Side-chain substitutions in a minibinder directed at a Bacillus cytosolic protein

The starting design is a three-helix minibinder of 73 residues, modelled against a cytosolic protein from Bacillus, possibly a single domain of it.

Target sequence: MTLGQKFKRFMSNHTETSDEHLLPELKSHYYNSTNAQVFQALEAMLFGHASYQVTSVSAERGEISANITMPKKAFLVATVISIRPFETAVDFNVTTETALPTDFGYSEKTVFSLYDELDKQLPRIDRS

Starting binder sequence: DDKEKRDELYDKFFKKFKKGESLKERKEIFKEFLDELKEAFGPSDEAVEEVLEGSSDSIEDFFKELEKELKKQ

A model of the two together, with the target as the first chain:
């Protein structure tokens, strides 16, 4: 990744992941798990974390929304998408509540922390 | 307009920041950039402090990544 791309991310207040993301670190994580297993783990992670206030849960859409209250206020949408019965992706979308046009990398670091935690609880598939 | 002013400010900051020779110098350039943001967009000192406090870990990570990338040159 180029220094210019790192700078652009640092100067943003919004981070989202996808399979098609240009940055390897922000490509979707996949797990050798069913949709229900991944959704349950994601749900437990968000409801069990003091900094998160879950605002919406839709197992049908595979979506959970939450307010992040600490250290910086943000809005999170997590999405669970199954490709195959044991090939399930999670995507995150984090937008920081900030008076500046930037959160200096907070939303990105939040995404990395969320994935680090999920990777410890679920059998991650390496799709590099 | 505001988007163009923001982009120009970010380009100015990025160019100065990249040319810095030490972590200390780059942190000073960052502090100068924060002052320019306040002048350009008008946020209060308190609003800026809130962002800095909430983002302290990510700011440190950015400086670490930058130092690593610049040493590869």
């Amino acid at each position: 990744m180029t220094l210019g791309q790192k700078f652009k991310r640092f100067m943003s207040n919004h981070t989202e992941t996808s399979d098609e993301h240009l940055l390897p670190e922000l490509k979707s994580h996949y797990y050798n798990s069913t949709n229900a297993q991944v959704f349950q783990a994601l749900e437990a992670m968000l409801f069990g974390h003091a900094s998160y206030q879950v605002t919406s849960v839709s197992a049908e859409r595979g979506e959970i929304s939450a307010n992040i209250t600490m250290p910086k206020k943000a809005f999170l949408v997590a999405t669970v998408i199954s490709i195959r019965p044991f090939e399930t992706a999670v995507d995150f979308n984090v937008t920081t509540e900030t008076a500046l046009p930037t959160d200096f990398g907070y939303s990105e670091k939040t995404v990395f922390s969320l994935y680090d935690e999920l990777d410890k609880q679920l059998p991650r598939i390496d799709r590099s | 307009d505001d988007k163009e002013k923001r982009d120009e400010l970010y380009d100015k900051f990025f160019k100065k920041f990249k040319k810095g020779e030490s972590l200390k110098e780059r942190k000073e350039i960052f502090k100068e950039f924060l002052d320019e943001l306040k002048e350009a967009f008008g946020p209060s000192d308190e609003a800026v402090e809130e962002v800095l406090e909430g983002s302290s870990d990510s700011i440190e990570d950015f400086f670490k990544e930058l130092e690593k990338e610049l040493k590869k040159q």

Binder helix 1 lies against target L3, F7 and M11, while helices 2 and 3 converge on target F10 and on F104, which belongs to a target loop that also carries L100 and P101. Helix 3 adds hydrogen bonds to the target backbone and salt bridges to target K6 and K109. Nothing here is measured in the laboratory: structures and outcomes alike are computed. Each mutant is made from, and compared with, the best design so far, called the template.

(1) F30L shrinks a helix 2 residue whose ring touches target F10 and F104. Built from the template, this mutant is predicted to be neither the stronger nor the weaker binder, and it is not kept. Leucine still reaches target F104 but not F10, which suggests that an aliphatic side chain can do much of the ring's work here.

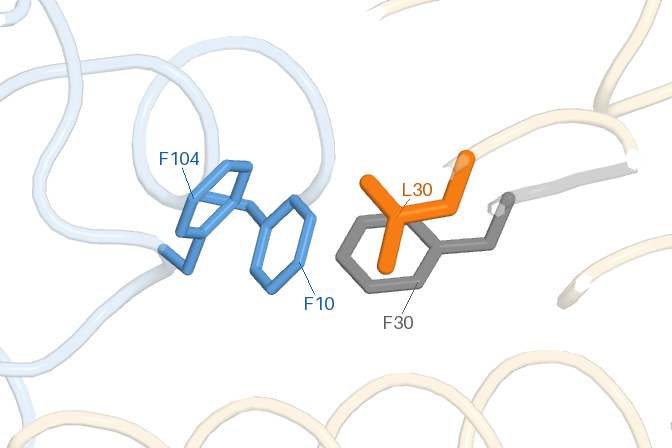
F30L beside target F10 and F104, with the old side chain in gray, the new one in orange and target residues in blue. Throughout, dashed lines are the polar contacts of just the one model drawn; the description keeps to bonds found in a majority of the models.

(2) F14L and F62W are made together. In helix 1, F14 rests against target L3, G4 and F7; in helix 3, F62 meets target F7 and F10. Taken as a pair, the mutations are expected to loosen binding and are set aside. The complex cannot be modelled reliably. Leucine may cover too little surface, or tryptophan may crowd the target's rings, but their effects cannot be separated.

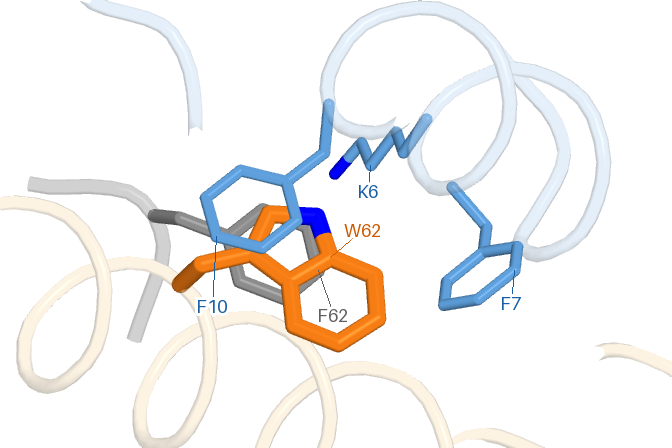
F62W with target K6, F7 and F10.

(3) D57Q removes a negative charge from a helix 3 residue lying against target K109. The mutation leaves predicted affinity essentially unchanged, and the template stands. Glutamine touches the same lysine. Since the aspartate forms no salt bridge with it, the charge probably contributes little.

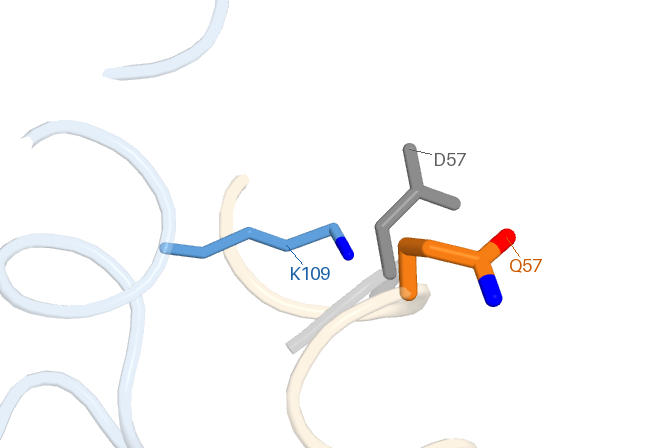
D57Q with target K109.

(4) F62L, made singly, replaces the ring that contacts target F7 and F10. The substitution reduces computed affinity and is dropped. No dependable arrangement of the two chains emerges, so the reason is conjectural: leucine is hydrophobic, but may lack the broad, flat face that suits two aromatic neighbours.

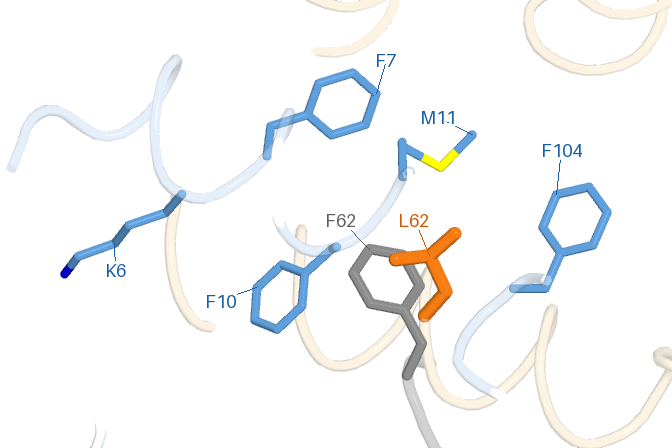
F62L among target F7, F10, M11 and F104.

(5) L34P puts proline into helix 2, where leucine touches target F104. The mutant is predicted to be by far the weaker binder and is rejected. Its placement on the target is uncertain. Proline lacks the amide hydrogen needed for helical hydrogen bonding, so it probably distorts the segment that also presents binder F30 and F33.

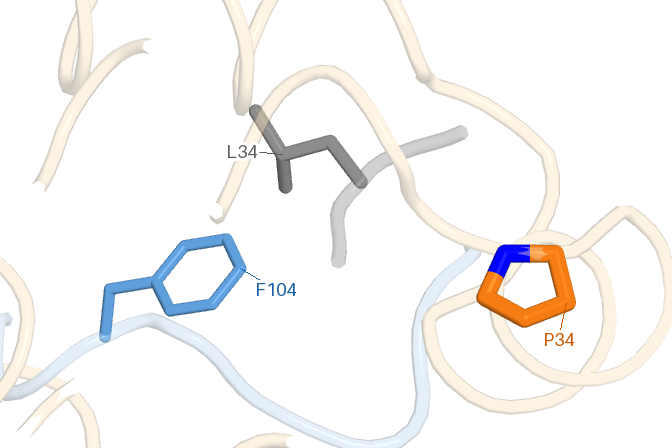
L34P near target F104, with the mutant laid onto the template's pose.

(6) I59V removes one carbon from a helix 3 side chain in contact with target F10 and F104. On its own, this change is expected to make binding less tight, so isoleucine stays. The model yields no trustworthy contacts for valine. A plausible reading is that the shorter side chain leaves a gap in a closely fitted hydrophobic cluster.

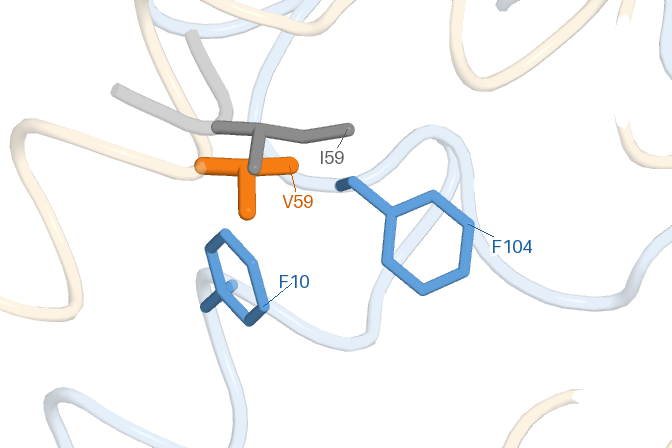
I59V with target F10 and F104.

(7) F62R exchanges the ring beside target F7 and F10 for a long, positively charged side chain. Its effect is to lower predicted affinity, and it is not retained. The binder has no well-defined position in this model. Burying a charge among aromatic rings would cost it its hydration, and flexible arginine probably reproduces the shape of phenylalanine poorly.

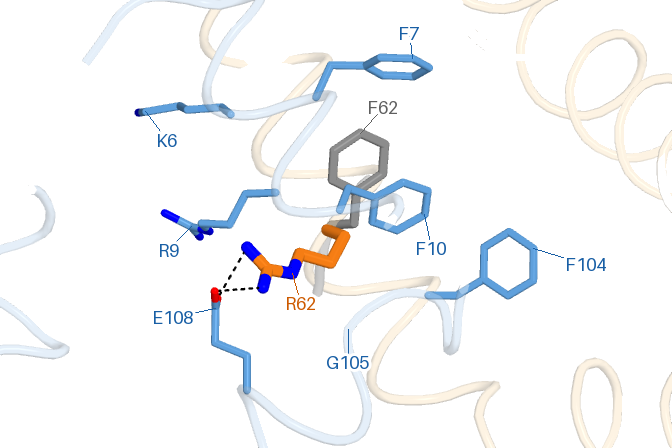
F62R with target residues including K6, F7, F10 and F104.

(8) P43V alters the loop between binder helices 2 and 3, where proline touches target L100. The substitution enhances predicted affinity, and the mutant becomes the template. Valine contacts both A99 and L100 of the target, and nearby binder F41 now reaches target P101. Releasing proline's backbone constraint may let the two loops settle together while keeping the contact nonpolar.

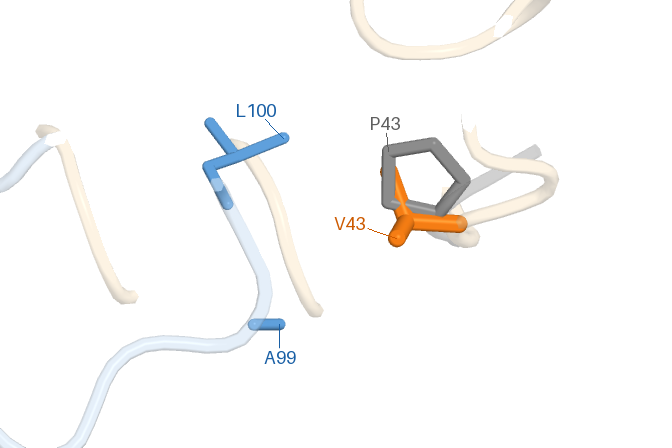
P43V with target A99 and L100.

(9) I59F enlarges the helix 3 residue that meets target F10 and F104. Relative to the template, the mutant is modelled as the weaker binder and is discarded. Phenylalanine keeps both partners, but neighbouring contacts rearrange: binder F30, for example, loses target F10, while binder Y10 gains target F7. Read alongside I59V, this suggests a space suited to isoleucine's size and shape.

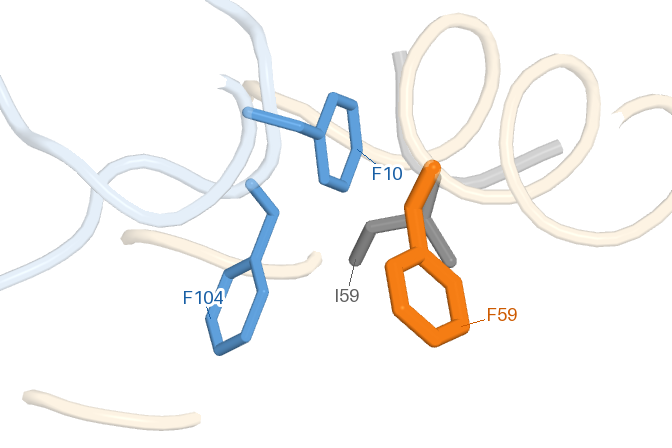
I59F with target F10 and F104.

(10) S55G removes a helix 3 side chain that hydrogen-bonds to the backbone of target D103. Taken alone, it is predicted to make the binder hold less tightly, and serine is kept. Glycine only grazes target D103, F104 and Y106, and binder S58 loses its hydrogen bond to the backbone of target F104. Glycine offers little surface and favours helices poorly, so it may loosen this whole turn.

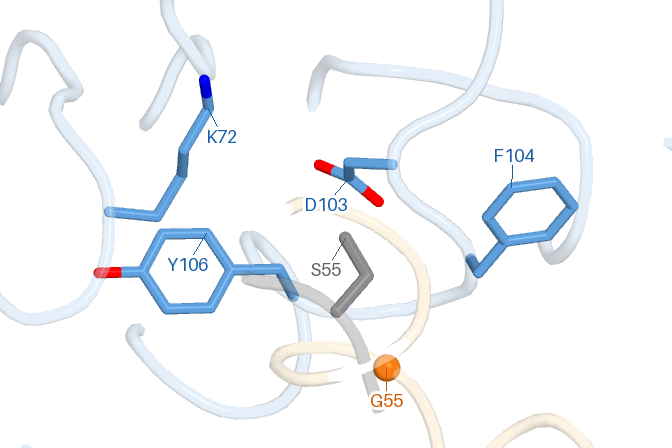
S55G with target K72, D103, F104 and Y106.

(11) E50D shortens an acidic residue of helix 3 that has no consistent contact with the target. The mutation raises computed affinity and joins P43V in the template. Aspartate lies against target K72 and forms a salt bridge with it, while binder V51 gains contact with target D103. The charge is unchanged, so the likely advantage is geometric, with a shorter, less mobile side chain holding the carboxylate near the lysine.

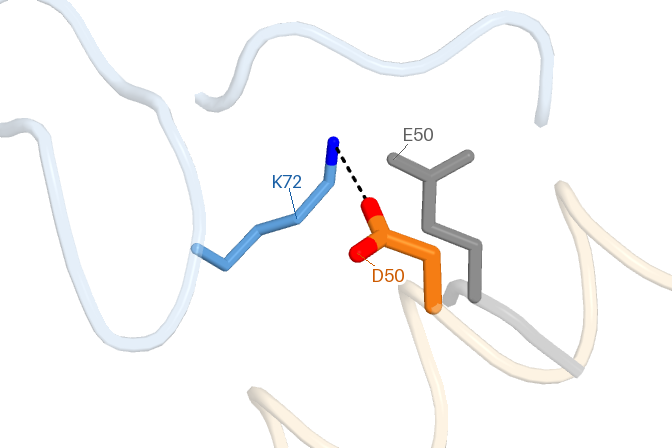
E50D with target K72.

(12) D50N replaces the aspartate paired with target K72 by a neutral amide of similar size. The substitution reduces modelled affinity, and aspartate remains. A hydrogen bond involving the backbone still links this position to the lysine, but the salt bridge is gone, and binder Y10 and L37 lose target P101. Because shape hardly changes, the comparison points to the negative charge as important.

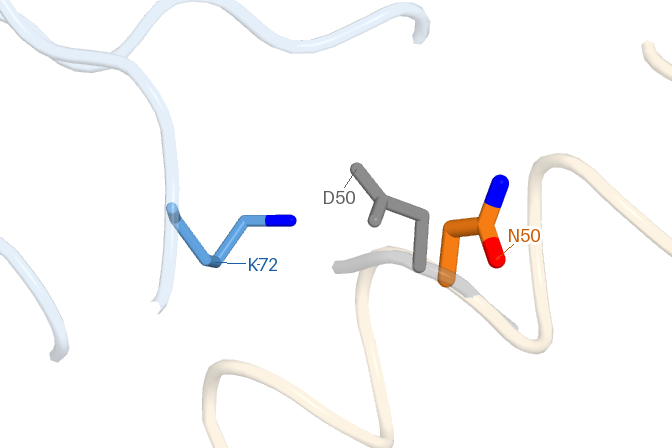
D50N with target K72.

(13) S55G is now made in the template carrying D50, where serine still bonds to the backbone of target D103. The resulting mutant is again predicted to be the weaker binder and is left behind. Glycine makes only glancing contact with target D103 and F104, and binder S58 again loses its bond to the target F104 backbone. The repetition supports a local cost of glycine.

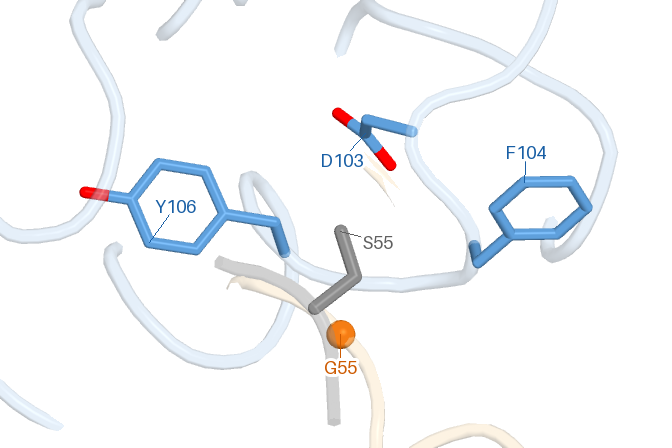
S55G with target D103, F104 and Y106.

(14) Y10V and F62L together remove two aromatic rings. In this template, Y10 of helix 1 touches target M11 and P101 and hydrogen-bonds to their backbones, while F62 contacts target F10. The double mutant is expected to bind far less tightly and is rejected. No reliable complex is obtained. Valine lacks tyrosine's reach and hydroxyl, but F62L is already unfavourable alone, so the share due to Y10V is unknown.

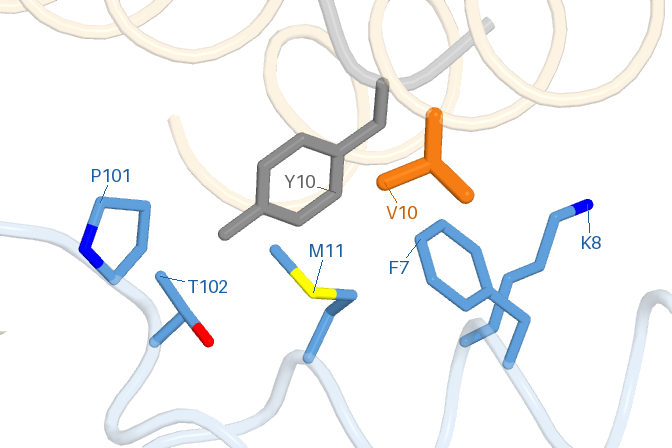
Y10V with target residues including F7, M11 and P101.

(15) R6V places a short, branched side chain in helix 1, where arginine leans on target P101. This lowers predicted affinity, and arginine is retained. Valine still touches that proline, but binder Y10 and L37 no longer do. Arginine's long side chain may help organise the packing there, and valine's lower helix propensity could add to the cost.

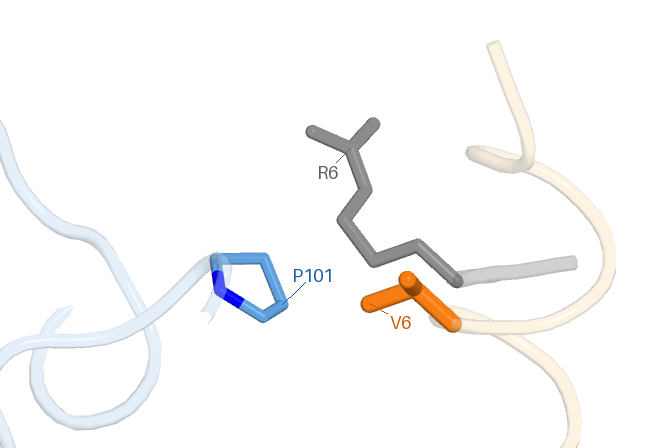
R6V with target P101.

(16) F62L is made by itself in the current template, where the ring contacts target F10. The substitution sharply reduces computed affinity and is not carried forward. The binding geometry is unresolved, but the result fits a need for phenylalanine's shape. It also shows that F62L could suffice to explain the large loss in mutant 14.

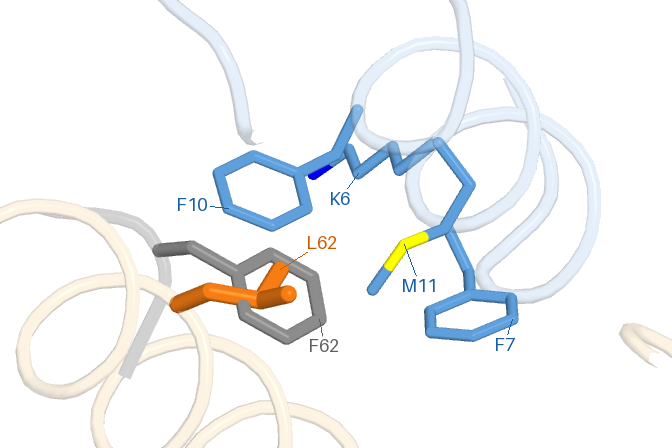
F62L with target K6, F7, F10 and M11.

(17) F33H introduces a smaller, more polar ring at a helix 2 position touching target M11. Of the two designs, the mutant is predicted to be the weaker binder, so the template is unchanged. Histidine keeps the methionine contact, but binder Y10 loses its packing against target P101, and binder L37 loses target L100. Histidine's ring nitrogens are probably ill suited to these nonpolar surroundings.

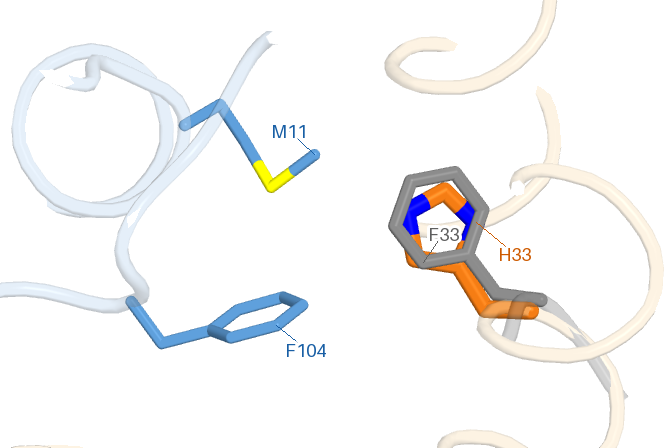
F33H with target M11 and F104.

(18) E65R reverses the charge of a helix 3 residue that forms a salt bridge with target K6. With this change alone, the binder is expected to hold the target more tightly, and the mutant becomes the template. The binder shifts, and arginine lies along target F10 and K109 while hydrogen-bonding to the backbone of target F104 and G105. Binder S55 moves its hydrogen bond from target D103 to F104. Arginine's reach and hydrogen-bond donors may outweigh the lost ion pair, although the shift complicates that reading.

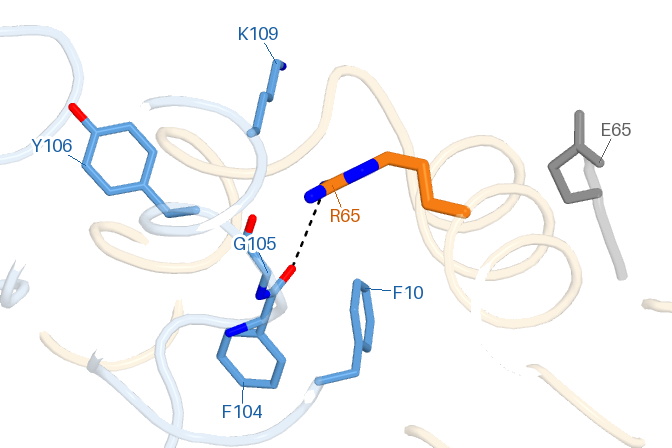
E65R with target F10, F104, G105 and K109, the previous binder laid onto the new pose.

(19) F17L and S55A are combined. In helix 1, F17 has no persistent target contact, whereas S55 touches target F104 and Y106 and makes hydrogen bonds with target F104 and K109. The pair raises predicted affinity, and both mutations are kept. The binder shifts again, with L17 reaching target F7 and A55 resting on target F104; binder F13, F33 and L37 gain nonpolar contacts, while R65 leaves target F10. Leucine may fit better, and alanine may steady the helix as glycine would not, but neither can be credited separately.

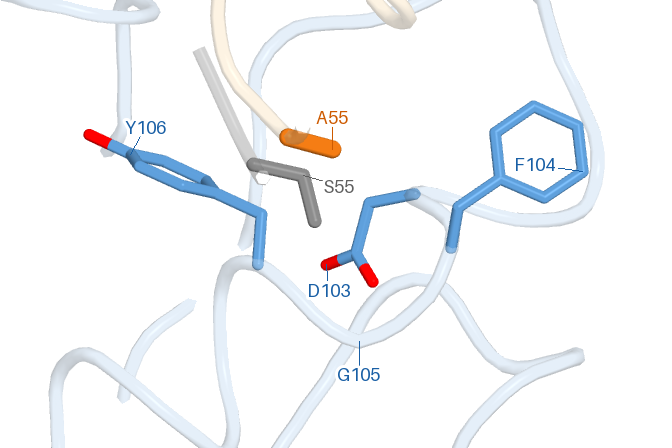
S55A with target D103, F104, G105 and Y106.

The best design overall is mutant 19, which carries F17L, P43V, E50D, S55A and E65R. It is predicted to bind far better than the starting design, and its interface is modelled with confidence.

Final binder sequence: DDKEKRDELYDKFFKKLKKGESLKERKEIFKEFLDELKEAFGVSDEAVEDVLEGASDSIEDFFKRLEKELKKQ

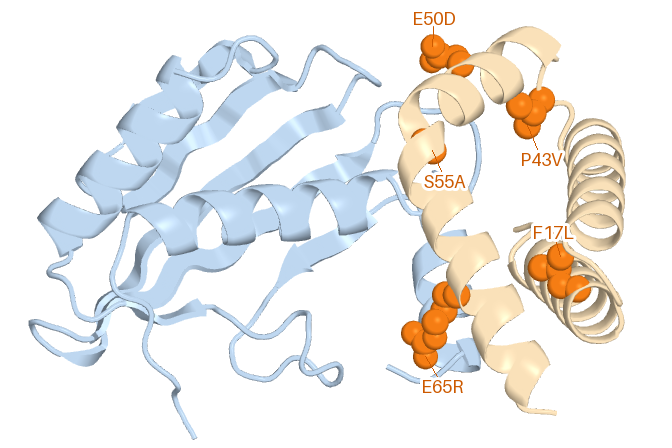
The whole final complex, with the target in pale blue, the binder in pale orange and side chains that differ from the start as orange spheres.

Against this target, the predictions favour a closely fitted hydrophobic surface over target F7, F10, M11 and F104. On the binder, that means phenylalanine at 62, isoleucine at 59 and a nonpolar ring at 33, supported by L34 and the aromatic residues of helix 1, while position 30 accepts leucine as well as phenylalanine. Along the target stretch from A99 to P101, valine is preferred to proline at binder position 43, and arginine to valine at position 6. Leucine at 17 and alanine at 55 are favoured as a pair.

Around this core, the predictions favour a short, negatively charged side chain at binder position 50, facing target K72, whereas the charge at 57 appears dispensable. Arginine is preferred to glutamate at 65, although in the final model it bonds to the backbone of target M1, so no single contact explains its benefit. Binder S58 and D61 retain polar links to the target backbone and target K109, respectively, but neither is tested by mutation. The changes to avoid are proline at 34, glycine at 55, histidine at 33, a neutral amide at 50, a smaller or bulkier residue at 59, and loss of the phenylalanine at 62.